Scientist: A phenylalanine on a helix of N-(5'-phosphoribosyl)anthranilate isomerase, our bacterial target, lies against three side chains of a 64-residue minibinder.

The target is MSRSSRSTWPRTSTPCGASPGSRSRGCRRWPGPGVGCRPRAWSAVSSDRSGSIPAAQRADGLPQLKICCIASPEEAALAVRHGATALGVVSAMPSGPGVVSPATISAVLGAVPPGIDTFLLTSRQSATGLVAHHREHPATTLQLVDHVPVHDLVALRAARQGVTLVQVIHVTGPEALDAARAVAPFVDALLLDSGNPAAAVRELGGTGRAHDWAISARIREAVDLPVWLAGGLHAGNVARAVEVVRPHGVDVCSGVRTEGRLDPGKLAAFASALGRGGGSAAAATSR

The starting binder is MDDLVEALRTIVEALRRNPNLDASSLRRFIRVVEALMERADPDDAEARRELQDAYDDLQSRLRR

Colleague: That is the target's Phe186. Binder helix 2 covers it, while helix 1 runs along the target's Val150 to Ala155. All structures and outcomes here are computed, not measured.

Scientist: What does p.Met37Ile do? The binder's helix 2 methionine rests on the target's Trp30.

Colleague: Predicted binding is essentially unchanged, so the starting design remains the incumbent. Isoleucine reaches the same ring in a shifted pose, suggesting either hydrophobic side chain serves.

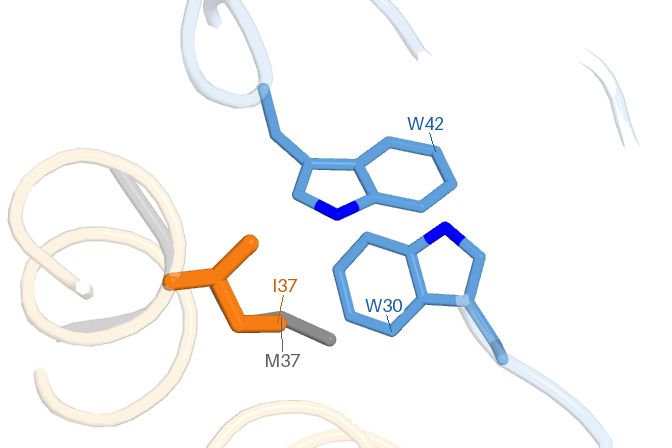
p.Met37Ile near target Trp30 and Trp42, with the old side chain gray, the new one orange and target residues blue. Only one of the repeated predictions is pictured each time, with dashes for its possible hydrogen bonds; some don't hold up in repeat predictions, and the text doesn't count them.

Scientist: And p.Thr10Val, where helix 1 meets the target's Val154 and Ala155?

Colleague: This mutant is a better predicted binder and becomes the incumbent. Valine keeps both contacts. Replacing a hydroxyl with a methyl preserves the shape and probably suits these nonpolar neighbors.

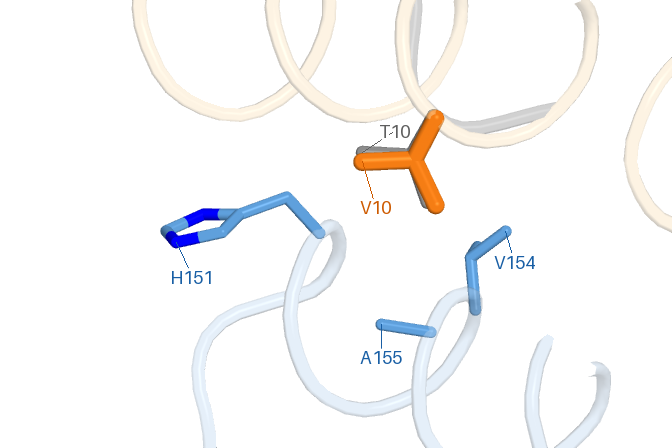
p.Thr10Val with target His151, Val154 and Ala155.

Scientist: Consider p.Asn18His + p.Arg28Lys. The loop asparagine grazes target Gln161. The helix 2 arginine hydrogen-bonds to that residue's backbone, salt-bridges target Asp188 and lies against target Arg157.

Colleague: The modelled interaction gets stronger, and both mutations carry forward. Histidine brushes target Ala158 and Gln161. Lysine loses the hydrogen bond but keeps the salt bridge, still beside the like-charged Arg157. The contacts don't explain the gain or show which mutation supplies it.

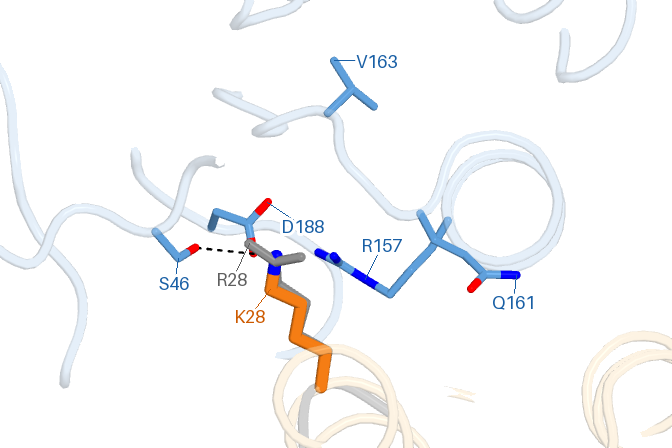
p.Arg28Lys with target Arg157, Gln161 and Asp188.

Scientist: What about p.Asp3Thr + p.Leu36Phe? The helix 1 aspartate hydrogen-bonds to target His151 and the backbone of Val150 and His151. The helix 2 leucine contacts target Phe186.

Colleague: It ranks far lower, with no reliable placement on the target. Threonine may fail to reproduce the carboxylate's hydrogen bonds, or phenylalanine may crowd Phe186.

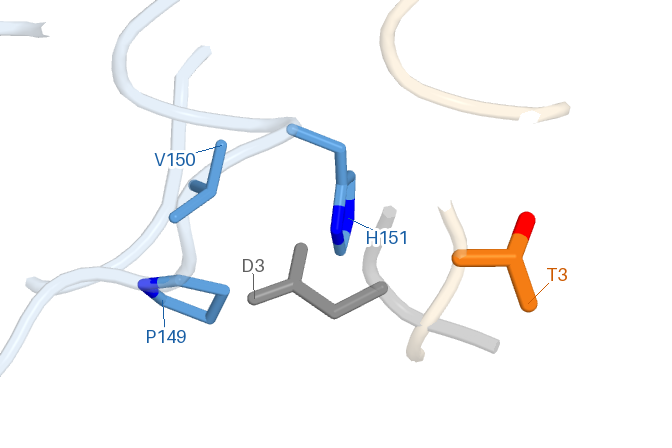
p.Asp3Thr laid onto the earlier pose, with target Pro149, Val150 and His151.

Scientist: In helix 2, Ser25 skims target Gln161 and Ala35 sits against target Pro185 and Phe186. How does p.Ser25Leu + p.Ala35Glu fare?

Colleague: Predicted binding is much weaker. The binder docks differently, with leucine on target Arg157 and glutamate on target Trp42. A charged side chain plausibly cannot fit alanine's snug nonpolar spot, though leucine may contribute.

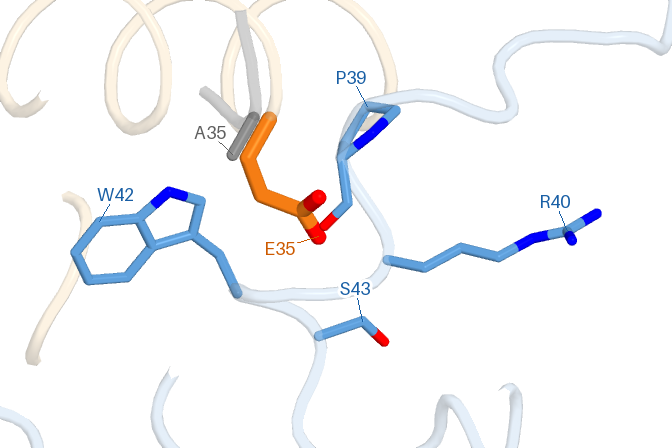
p.Ala35Glu with target Pro39, Arg40, Trp42 and Ser43.

Scientist: Take p.Ala14Lys + p.Glu38Gln. The helix 1 alanine has only glancing contact with target Ala158, as does the helix 2 glutamate with target Trp9.

Colleague: The pair is expected to hurt badly. Lysine hydrogen-bonds to Ala158's backbone and glutamine grazes target Arg38, but binder Leu21 leaves target Gln161 and binder Arg39 loses its bond to target Arg181's backbone. Perhaps lysine's bulk displaces the binder, or the added positive charge disagrees with this arginine-rich target.

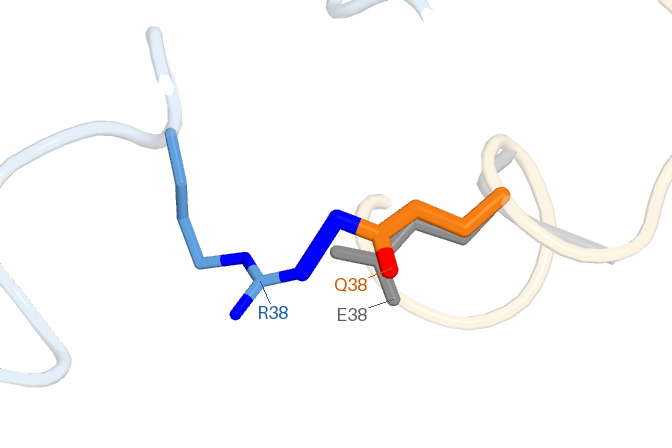
p.Glu38Gln with target Arg38.

Scientist: And p.Glu6Asn + p.Tyr55Gln? The helix 1 glutamate leans on target His151, while the helix 3 tyrosine has no consistent partner in the incumbent.

Colleague: That makes a poorer predicted binder. Asparagine retains His151 and glutamine reaches target Trp9, but binder Leu4 loses target Val150. Asparagine favors helices less than glutamate, which might unsettle this end, though neither mutation is isolated.

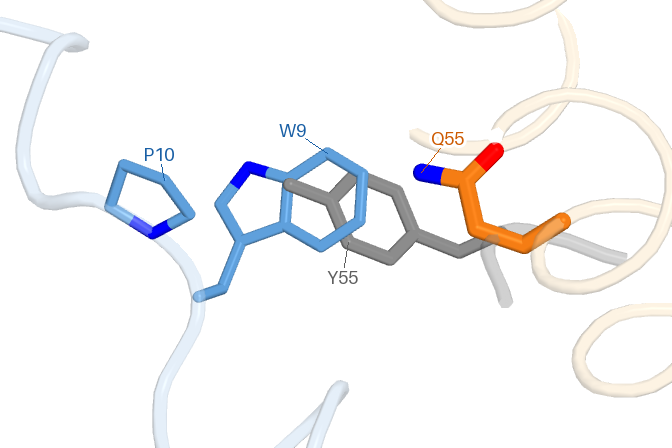
p.Tyr55Gln with target Trp9 and Pro10.

Scientist: What happens with p.Phe29Ile + p.Arg39Ala in helix 2? The phenylalanine covers target Arg157 and Ala158, and the arginine hydrogen-bonds to the backbone of target Arg181 and Ala182.

Colleague: The modelled interaction gets far weaker, and no dependable pose emerges. Isoleucine lacks the broad ring, and alanine cannot make those bonds. Either loss could be responsible.

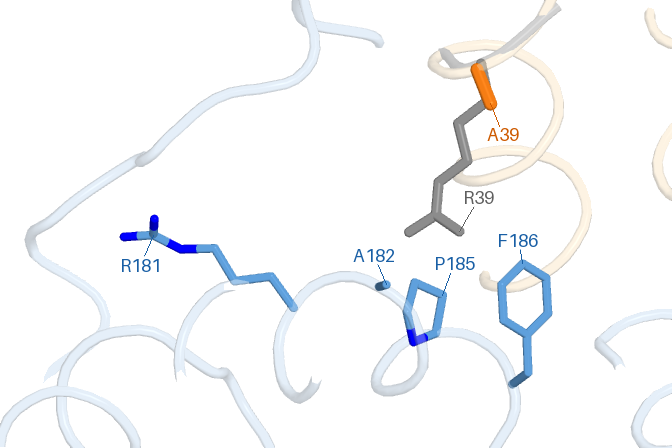
p.Arg39Ala laid onto the earlier pose, with target Arg181, Ala182, Pro185 and Phe186.

Scientist: How about p.Ala7Leu + p.Ser25Tyr? The helix 1 alanine nestles against target Val150 and His151, and the serine just reaches target Gln161.

Colleague: This mutant ranks much lower, and its position is uncertain. Leucine may wedge helix 1 away. However, both mutants that enlarge Ser25 fare badly, so crowding there is also possible.

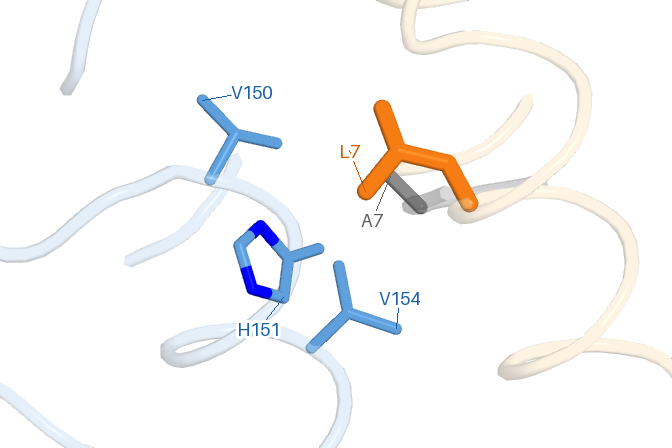
p.Ala7Leu laid onto the earlier pose, with target Val150, His151 and Val154.

Scientist: And p.Ala40Ser, at a loop residue brushing target Trp9?

Colleague: It ranks about level, so the incumbent stays. Serine finds no lasting partner, suggesting that the light contact matters little.

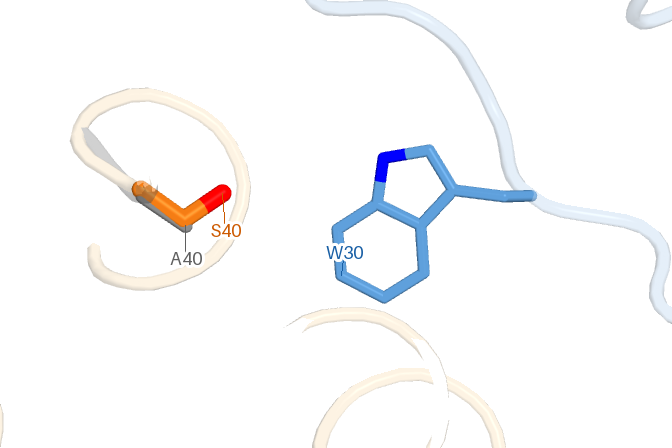
p.Ala40Ser with target Trp30.

Scientist: What does p.Phe29Tyr do to the ring lying on target Arg157 and Ala158?

Colleague: Predicted binding is weaker. Tyrosine keeps Arg157 but loses Ala158, and binder Leu21 slips off target Gln161. The extra hydroxyl probably fits poorly in this close, largely nonpolar contact.

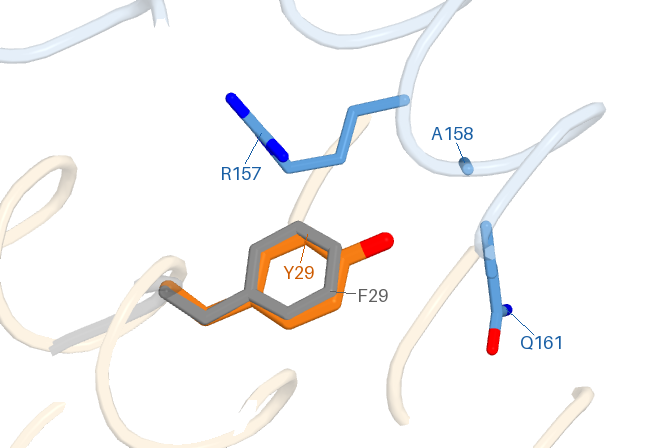
p.Phe29Tyr with target Arg157, Ala158 and Gln161.

Scientist: Consider p.Glu38Tyr, replacing the glutamate that skims target Trp9.

Colleague: It is expected to hurt. Tyrosine grazes the target's Cys16, Trp30, Pro31, Gly32 and Val35 without settling against any. Both replacements at this position remove a negative charge, which may matter near so many target arginines.

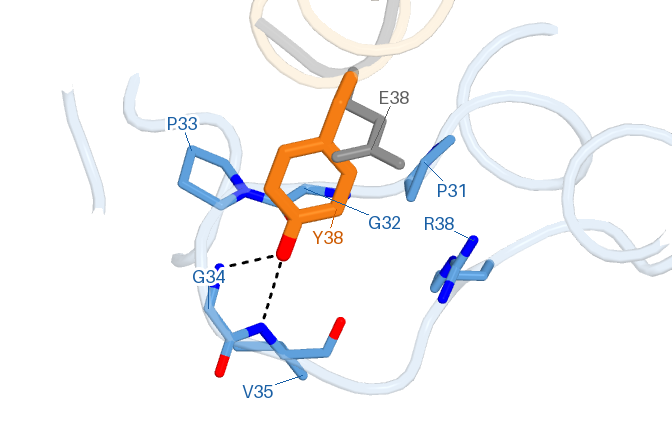
p.Glu38Tyr with target Pro31, Gly32, Val35 and Arg38.

Scientist: And p.Leu21Val + p.Glu34Gln? The loop leucine rests on target Gln161, while the helix 2 glutamate has no regular partner.

Colleague: This is a far poorer predicted binder. Valine hardly reaches Gln161, although binder Ser25 gains a hydrogen bond to it, and the new glutamine stays unpartnered. Lost reach or lost negative charge could explain the drop.

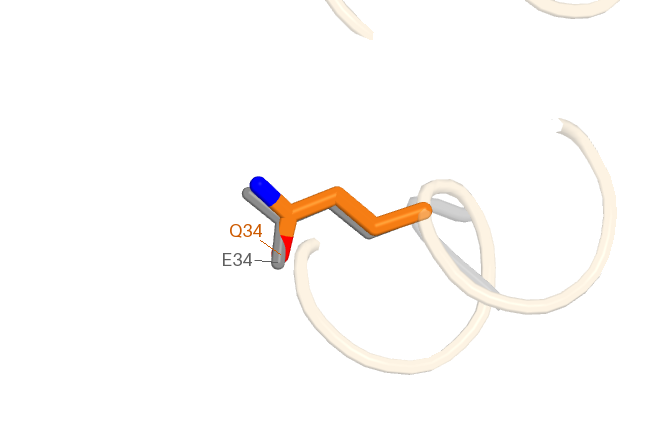
p.Glu34Gln, with no target residue close enough to draw.

Scientist: What about p.Arg17Glu + p.Val32Ile? The helix 1 arginine makes no stable target contact, and the helix 2 valine touches target Phe186.

Colleague: The mutant ranks higher and becomes the incumbent. Isoleucine spans target Val154 and Phe186, plausibly filling space between them. Glutamate has no steady contact but could improve the charge balance, so the credit is unassigned.

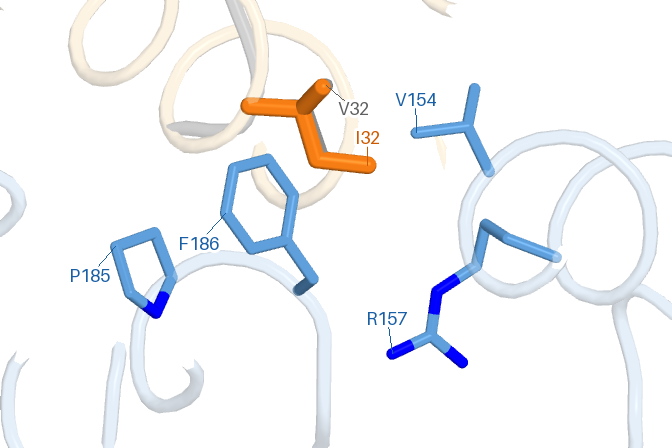
p.Val32Ile with target Val154, Arg157, Pro185 and Phe186.

Scientist: Which design comes out best overall?

Colleague: That one, carrying p.Thr10Val + p.Arg17Glu + p.Asn18His + p.Arg28Lys + p.Val32Ile. Its predicted binding is far stronger than the starting design's, and its confidently modelled interface includes a hydrogen bond from binder His18 to target Gln161.

Its sequence is MDDLVEALRVIVEALREHPNLDASSLRKFIRIVEALMERADPDDAEARRELQDAYDDLQSRLRR

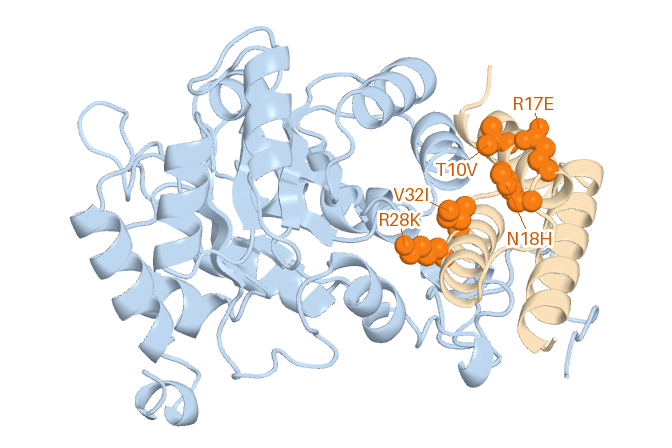
The final complex, with the target pale blue, the binder pale orange and side chains differing from the start as orange spheres.

Scientist: So what does this target want?

Colleague: The predictions favor closely fitted hydrophobic side chains: binder Val10 on target Val154 and Ala155, Phe29 on target Arg157 and Ala158, and Ile32, Ala35 and Leu36 around target Phe186. Polar anchors flank them, with binder Asp3 at target His151, Lys28 at target Asp188 and Arg39 at the backbone of target Arg181 and Ala182.

On the binder, they disfavor tyrosine at 29 or 38. More tentatively, since the evidence comes from paired mutations, they favor keeping positions 7, 14, 25 and 35 small, preserving Leu21's reach and retaining acidic residues.